A tryptophan in a surface loop is the landmark of this site on a probable nicotinate-nucleotide adenylyltransferase from Akkermansia. The binder is a minibinder of 80 residues. All structures and binding effects described here come from calculation, with no experiment behind them.

Target sequence: MTVKLCIFGGSFDPVHEGHVCMAEHARKYCGMDRVLFMPCSLSPLKEQAPSVTDDQRCRMIELAVQGLDWAMLDRTDLELPPPSWSWRVAERTAERYPGAELFWLMGKDQWDSLEQWGRWEYLSSLVTFIVYRRGGVPSPRKGVRALFIEGDEPASSTRIRHDLRSGVCPVPHLNRKVEALIRREGLYGTARV

Starting binder: MRERLRRVLRRGRGKGDYRGFLRLSSHVLYLRISPNSVQVIVYSALNEDSPSEFAWESLSEEVREAIREVIEEEGFRLLR

In silico complex, binder last:
């Protein structure tokens, strides 16, 4: 039997309950054996240095998936020299897990823009996409393997960062252990406790 | 765009290996500036929480031409 591994890339800034829900749905409805939470570097995406380190985001992911034997932090994207192209991430993951069948979990916005990704056809040859969407008609692409999951997850890291800066406590959709870490270390504009 | 790109290129000139950044409406450009060349790496600006590395061709022809012209005017060779 071939092991099915799902790459779940993102900023995870911070990771939240919607991320875990998406991963759980990929496991449950698409039969993934493992979901690899794979944070990317924030440095190329921001003009100013990020206030949260890569290691802090990784620690938050570890807390968020604690107790889930099917989910784990994977640092492959962070370990690649920038730019960590998605096709290169997929290649390196295949090298680390030889014989595994690779899947790439993404949102509909990413799916709709897939053809703009660097070497997207090559990436398509390495993985089957799992597309998480909020209703609507599936948008298959000829010659591209994809599975579609329907769901409605209201959480967003942007909203969570806003709530943290504004003094909301507890923050909706944020794992309680992750929130505790954020406040203990004074991240995202919170007062250190 | 053109003037912002010139400023980034000039800030990096003579610095050996310099990393520049330029945000456009739908894209973020990450610039690796070397003494004689500039590599332009294109990222999606659509969702910071789920970033994607885009191909050079994801930029419109007008934007690509403007970038090439400014880079060459400033004395660099464009690498993609």
């Amino acid at each position: 039997m071939t092991v099915k591994l799902c790459i779940f890339g993102g900023s995870f800034d911070p990771v939240h309950e919607g991320h875990v829900c998406m991963a759980e749905h990929a496991r449950k409805y698409c039969g993934m054996d493992r979901v690899l939470f794979m944070p990317c570097s924030l440095s190329p995406l921001k003009e100013q240095a990020p206030s949260v380190t890569d290691d802090q985001r990784c620690r938050m992911i570890e807390l968020a998936v604690q107790g889930l034997d099917w989910a784990m932090l994977d640092r492959t994207d962070l370990e690649l020299p920038p730019p960590s192209w998605s096709w290169r991430v997929a290649e390196r993951t295949a090298e680390r897990y030889p014989g595994a069948e690779l899947f790439w979990l993404m949102g509909k916005d990413q799916w709709d823009s897939l053809e703009q990704w660097g070497r997207w056809e090559y990436l398509s040859s390495l993985v089957t996409f799992i597309v998480y969407r909020r209703g609507g008609v599936p948008s298959p692409r000829k010659g591209v393997r994809a599975l579609f999951i329907e769901g409605d997850e209201p959480a967003s890291s942007t909203r969570i960062r806003h709530d943290l800066r504004s003094g909301v406590c507890p923050v909706p959709h944020l794992n309680r252990k992750v929130e505790a870490l954020i406040r203990r270390e004074g991240l995202y504009g919170t007062a250190r406790v | 765009m053109r003037e912002r790109l010139r400023r980034v290129l000039r800030r990096g000139r003579g610095k050996g290996d310099y990393r520049g950044f330029l945000r456009l409406s739908s894209h973020v450009l990450y610039l690796r500036i070397s003494p004689n060349s500039v590599q332009v790496i294109v990222y999606s600006a659509l969702n910071e929480d789920s970033p994607s590395e885009f191909a050079w061709e994801s930029l419109s022809e007008e934007v690509r031409e403007a970038i090439r012209e400014v880079i060459e005017e400033e004395g660099f060779r464009l690498l993609r």

That tryptophan is the target's W117, and the binder's fourth strand lies against it. The preceding binder loop reaches the target's S11, while the other strands cover its P44 to E47 and P83. The starting design is the first lead, and each trial modifies the current lead.

## Trial 1: positions 48 and 49

The binder's loop residues E48 and D49 both hydrogen-bond to the target's S11. E48 also forms a salt bridge with target K46, and D49 engages target T158 and R161. What follows from E to D at position 48 and D to L at position 49?

Predicted affinity is far lower, and the model cannot place the binder reliably. Shortening one acid and removing the other probably disrupts this polar network.

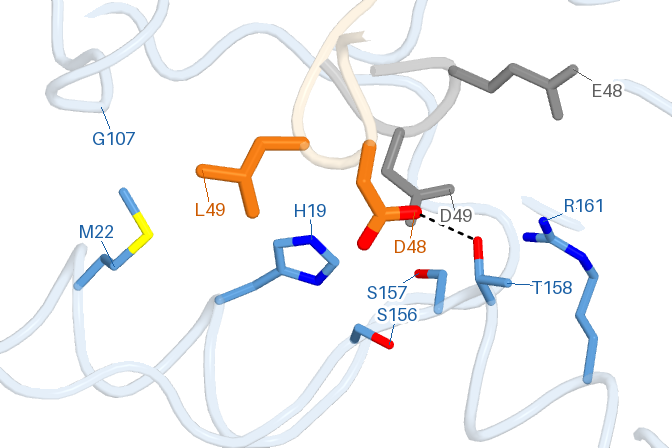
E48D and D49L near target S157, T158 and R161, with old side chains gray, new ones orange and target residues blue. Only one of the repeated predictions is pictured each time, with dashes for its possible hydrogen bonds; the text follows the consensus of the predictions, so the two can differ.

## Trial 2: positions 43 and 54

On the binder's strands, Y43 rests on the target's P44 and L45, and F54 on its S113, Q116 and W117. How does the design fare with Y to F at position 43 and F to R at position 54?

It ranks far worse, with no dependable pose. A charged arginine may be a poor replacement for a ring beside tryptophan, though the lost hydroxyl could also matter.

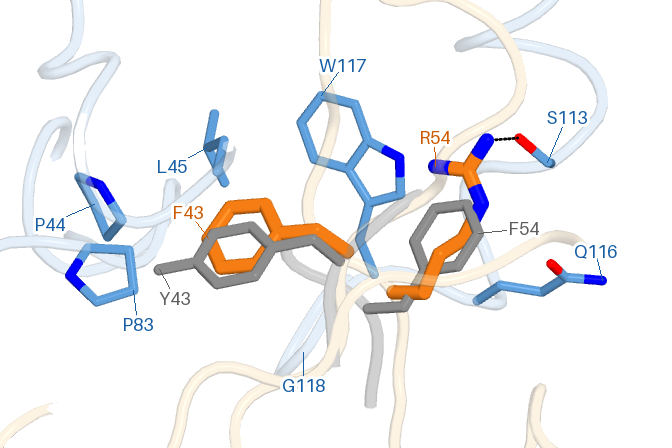
Y43F and F54R with target P44, L45, Q116 and W117.

## Trial 3: positions 43 and 55

The binder's A55, just past the fourth strand, pairs backbones with the target's Q116. What if A to S at position 55 accompanies Y to F at position 43, over target P44 and L45?

This variant is less likely to bind, by the model, and its placement is uncertain. The old contacts offer no clear explanation, since phenylalanine keeps the ring and serine the backbone.

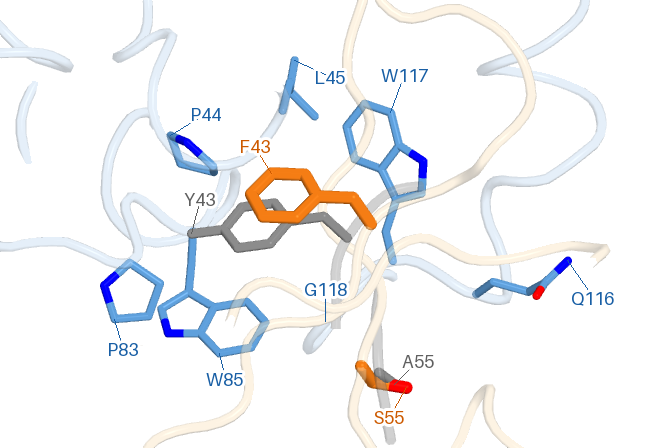
Y43F and A55S with target P44, L45 and Q116.

## Trial 4: positions 48 and 49

The binder's E48 and D49 pair with the target's K46 and R161, respectively. What do E to M at position 48 and D to K at position 49 do?

The design ranks far worse, and no trustworthy complex emerges. Losing both acids and adding a positive charge near basic target residues is a plausible cause.

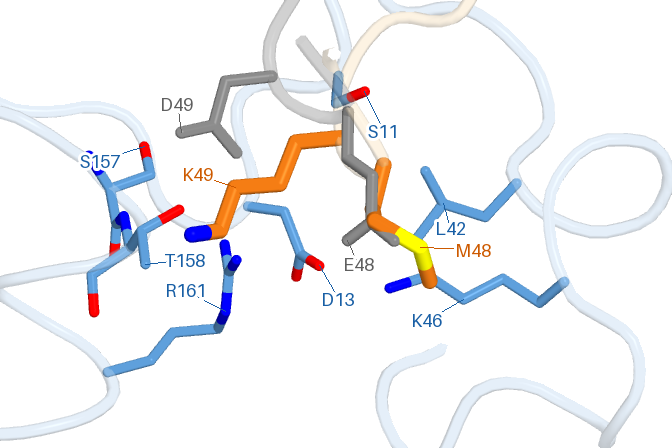
E48M and D49K, overlaid on the lead's pose, near target S11, K46 and R161.

## Trial 5: positions 21 and 49

F21, on the binder's first strand, lies against the target's K46 and E47, while D49 pairs backbones with target S11. What comes of F to D at position 21 and D to P at position 49?

Predicted affinity falls steeply, and the pose is unresolved. Proline has neither a backbone NH nor a charge, and aspartate may be repelled by target E47. Either could be responsible.

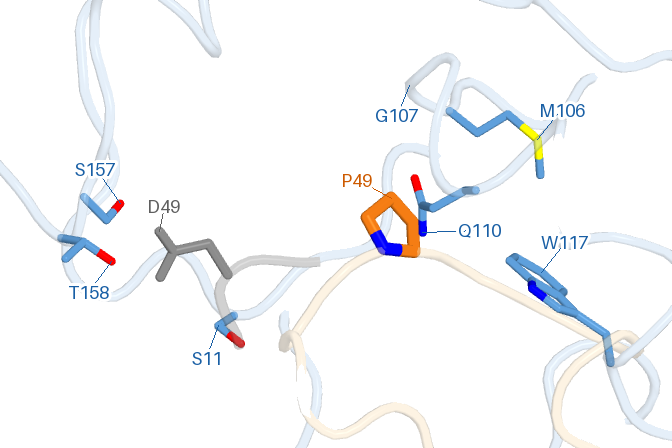
D49P, overlaid on the lead's pose, near target S11, S157 and T158.

## Trial 6: positions 50 and 63

The binder's loop residue S50 only grazes the target's Q110, and V63, in its second helix, makes no lasting target contact. What is the effect of S to L at position 50 and V to D at position 63?

The design ranks better and becomes the current lead. L50 packs against target F8, and the backbones of L50 and P51 hydrogen-bond to target Q110. Binder D49 trades its bonds to the side chains of target T158 and R161 for H19 and S157. D63 stays off the interface, so added hydrophobic packing is the likelier reason, though the substitutions are not tested separately.

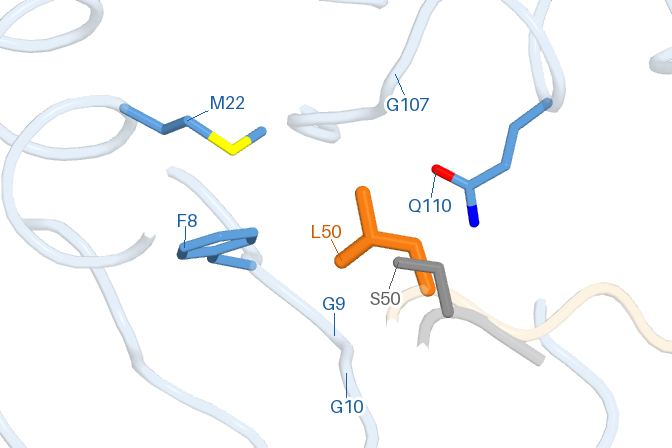
S50L with target F8, M22 and Q110.

## Trial 7: positions 49 and 55

The binder's D49 now bonds to the target's S11, H19 and S157, and A55 to its Q116. Where do D to Y at position 49 and A to I at position 55 leave the design?

It is much less likely to bind, by the model, which finds no convincing placement. Both new side chains are larger and may crowd the backbone pairings.

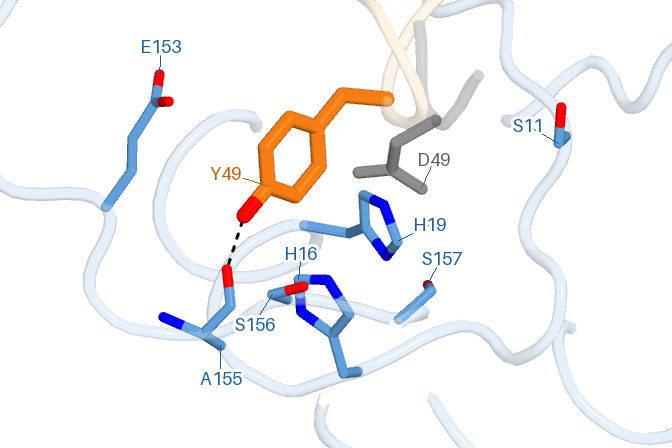
D49Y near target S11, H19 and S157.

## Trial 8: positions 30 and 51

Y30, on the binder's second strand, touches the target's P44, and loop residue P51 nestles against its G10, C40 and L45. What happens with Y to W at position 30 and P to A at position 51?

Predicted affinity is far lower. W30 still meets target P44, but A51 retains only L45. Binder L50 also leaves target F8, and S52 loses its hydrogen bond to target W117. Proline's ring may both fill space and hold the loop in shape.

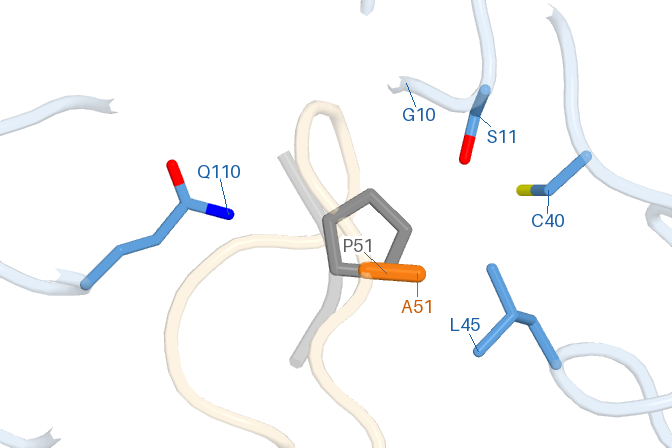
P51A with target G10, C40 and L45.

## Trial 9: positions 19 and 54

R19, on the binder's first strand, hydrogen-bonds to the backbone of target S43 and K46, while F54 lies against target W117. How do R to S at position 19 and F to I at position 54 compare?

The variant ranks far worse and lacks a reliable pose. Branched isoleucine may not reproduce the ring's flat packing, although its effect cannot be separated from serine's.

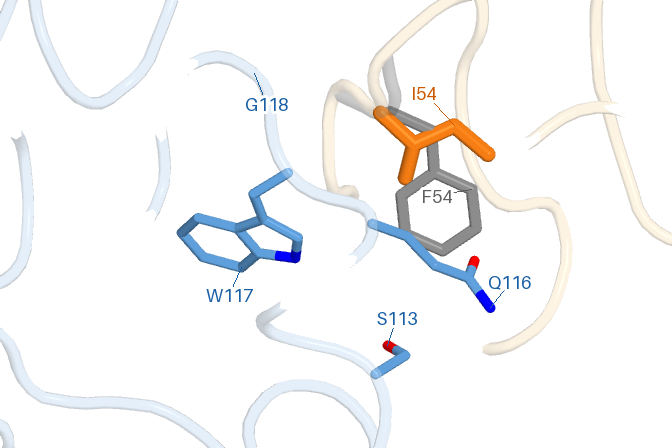
F54I with target S113, Q116 and W117.

## Trial 10: positions 39 and 50

Q39, on the binder's third strand, brushes the target's P83, and L50 contacts its F8 and Q110. What results from Q to A at position 39 and L to Y at position 50?

Binding is far less likely, by the model. A39 loses touch with the target. Y50 packs against target F8, H19 and Q110 and hydrogen-bonds to H19, but binder D49, P51 and S52 lose their bonds to target H19, Q110 and W117, respectively. The larger ring seems to gain contacts at its neighbors' expense.

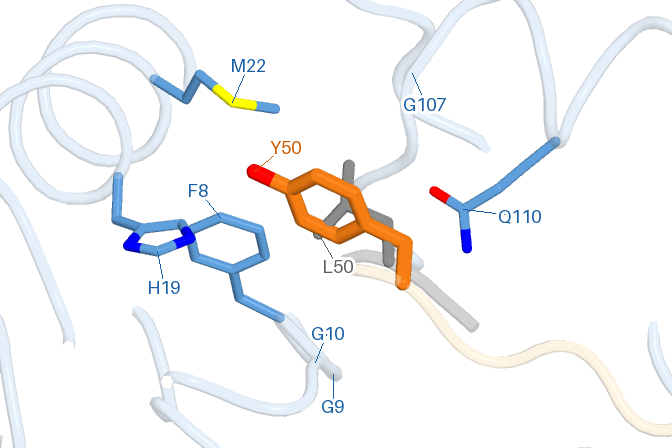
L50Y with target F8, H19 and Q110.

## Trial 11: positions 19 and 21

The binder's R19 bonds to the backbone of target S43 and K46, and F21 covers target L45 to E47. How does the model judge R to E at position 19 and F to E at position 21?

It ranks the design far worse. E19 has no persistent contact, and E21 touches only target E47. Lost ring packing and new negative charge near that glutamate probably both contribute.

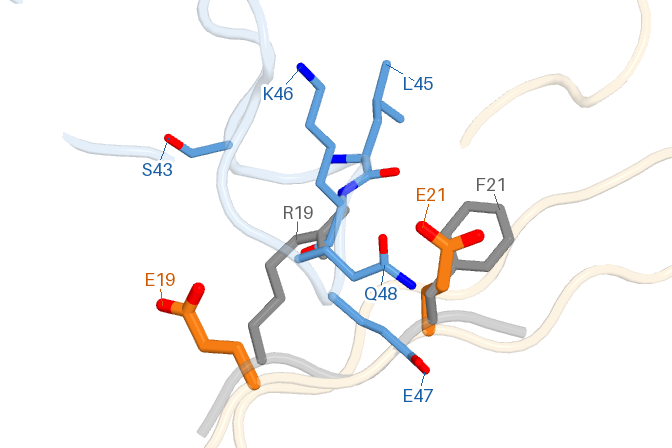
R19E and F21E with target S43, K46 and E47.

## Trial 12: positions 19 and 48

Binder R19 lies against the target's S43, and E48 now forms salt bridges with target K46 and R161. What about R to F at position 19 and E to I at position 48?

Predicted affinity drops sharply, with no settled pose. Hydrophobic side chains may be ill suited to these polar surroundings.

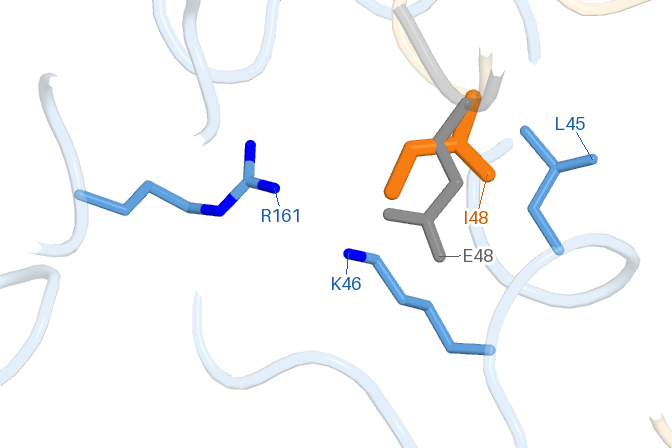
E48I with target L45, K46 and R161.

## Trial 13: positions 41 and 53

I41, on the binder's third strand, touches the target's P83. E53, on the fourth, rests on target W85 and pairs backbones with G118. What changes with I to Y at position 41 and E to D at position 53?

Predicted affinity is far higher, and this becomes the current lead. Y41 spans target P83 and W85. D53 keeps the old contacts and adds hydrogen bonds to the side chain and backbone of target S86. The broader ring and the shorter acid both appear to fit better, and their shares are unknown.

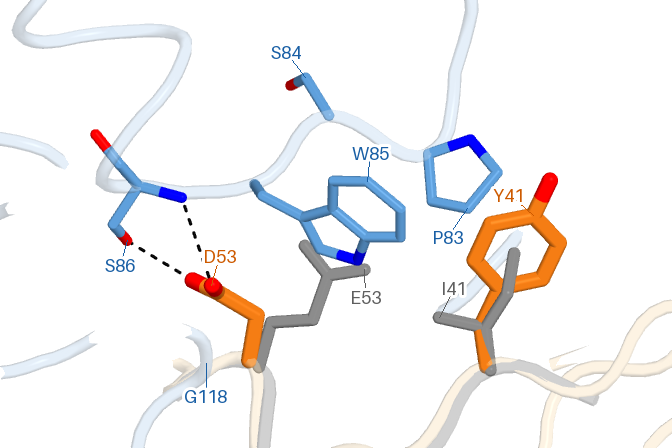
I41Y and E53D with target P83, W85 and S86.

## Trial 14: positions 41 and 54

The binder's Y41 and F54 lie against the target's W85 and W117, respectively. What is the outcome of Y to S at position 41 and F to D at position 54?

The design ranks far worse and cannot be placed with confidence. Small polar side chains presumably leave both tryptophans poorly covered.

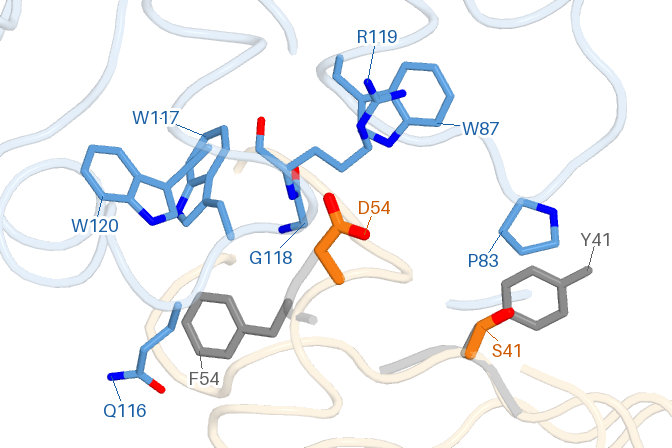
Y41S and F54D, overlaid on the lead's pose, near target P83, Q116 and W117.

## Trial 15: positions 41 and 53

Binder Y41 covers the target's P83 and W85, and D53 bonds to its S86 and G118. How do Y to V at position 41 and D to P at position 53 play out?

Predicted affinity is lower. V41 reaches only target P83. P53 packs on target P83 and W85 and keeps the G118 pairing, but has no bonds to S86. Binder S52 picks up a bond to that residue's backbone, apparently too little to compensate.

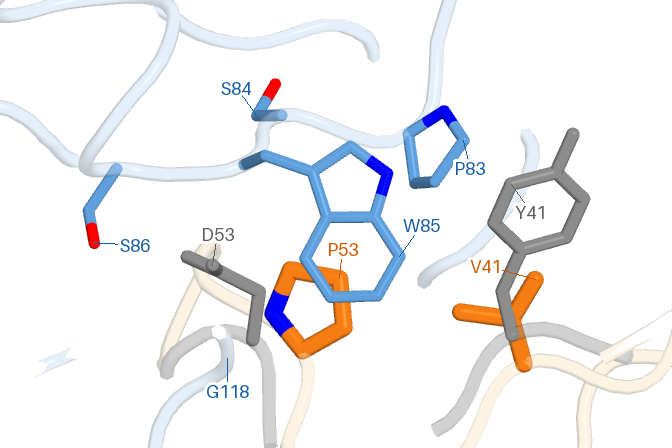
Y41V and D53P with target P83, W85 and S86.

## Trial 16: positions 50 and 53

The binder's L50 packs against target F8 and Q110, while D53 bonds to target S86. What follows from L to S at position 50 and D to S at position 53?

By the model, the variant is far less likely to bind. S50 makes only glancing contacts, and S53 bonds to target S84 in place of S86. Binder R19 also loses its bonds to the target backbone. Serine is probably too small to take over either role.

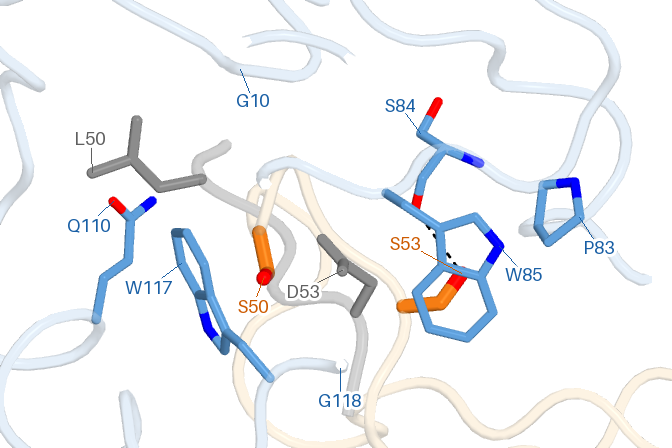
L50S and D53S with target S84, W85 and Q110.

## Trial 17: positions 19 and 28

Binder R19 hydrogen-bonds to the backbone of target S43, K46 and E47, and V28, on the second strand, skims target P44. What do R to N at position 19 and V to L at position 28 bring?

The design ranks better and takes over as the current lead. N19 has no stable target contact, and L28 just grazes target L45, so local contacts do not explain the gain. Elsewhere, binder D49 regains target H19 and L50 reaches target M22, while E48 loses target R161. Arginine's bonds are evidently dispensable here.

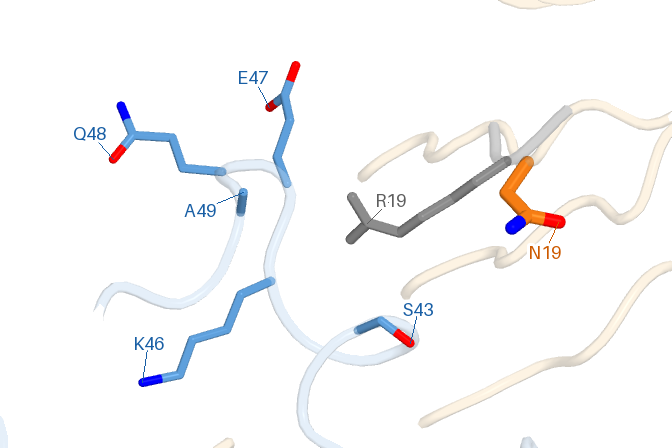
R19N near target S43, K46 and E47.

## Trial 18: positions 21 and 30

The binder's F21 rests on target K46 and E47, and Y30 on target S43, P44 and P83. What happens with F to W at position 21 and Y to L at position 30?

Predicted affinity is lower. W21 shifts to target P44, and L30 keeps only P83. Binder Y43 loses target P44 and L45, and P51 loses L45, suggesting that these side chains pack as a group.

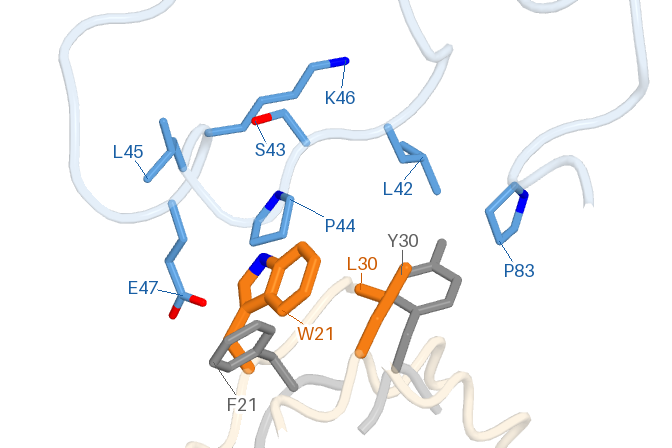
F21W and Y30L with target P44, K46, E47 and P83.

## What this target wants

The best design is that of trial 17, carrying R19N, V28L, I41Y, S50L, E53D and V63D. It ranks far better than the start, and its interface is predicted with confidence.

Final binder: MRERLRRVLRRGRGKGDYNGFLRLSSHLLYLRISPNSVQVYVYSALNEDLPSDFAWESLSEEDREAIREVIEEEGFRLLR

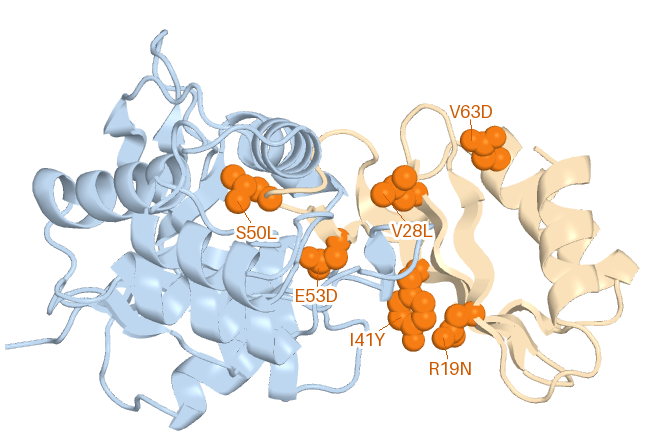
The final complex, with the target pale blue, the binder pale orange and side chains that differ from the start as orange spheres.

The predictions favor a binder sheet with an aromatic face: F21 against target K46 and E47, Y30 and Y43 around target P44, Y41 across target P83 and W85, and F54 against target W117. On the fourth strand, they favor the short acid D53 for target S86, with S52 bonding to target W117. Binder D53 and A55 also pair backbones with target G118 and Q116.

In the binder's loop, they favor the acids E48 and D49 beside target S11, a medium-sized hydrophobic L50 against target F8 and M22, and P51 against target G10 and L45. Binder position 19 need not touch the target.

Because substitutions come in pairs, the cautions are inferences. The predictions argue against replacing the loop's acids or proline, putting serine or tyrosine at position 50, adding negative charge near target E47, or removing the rings beside the target's tryptophans.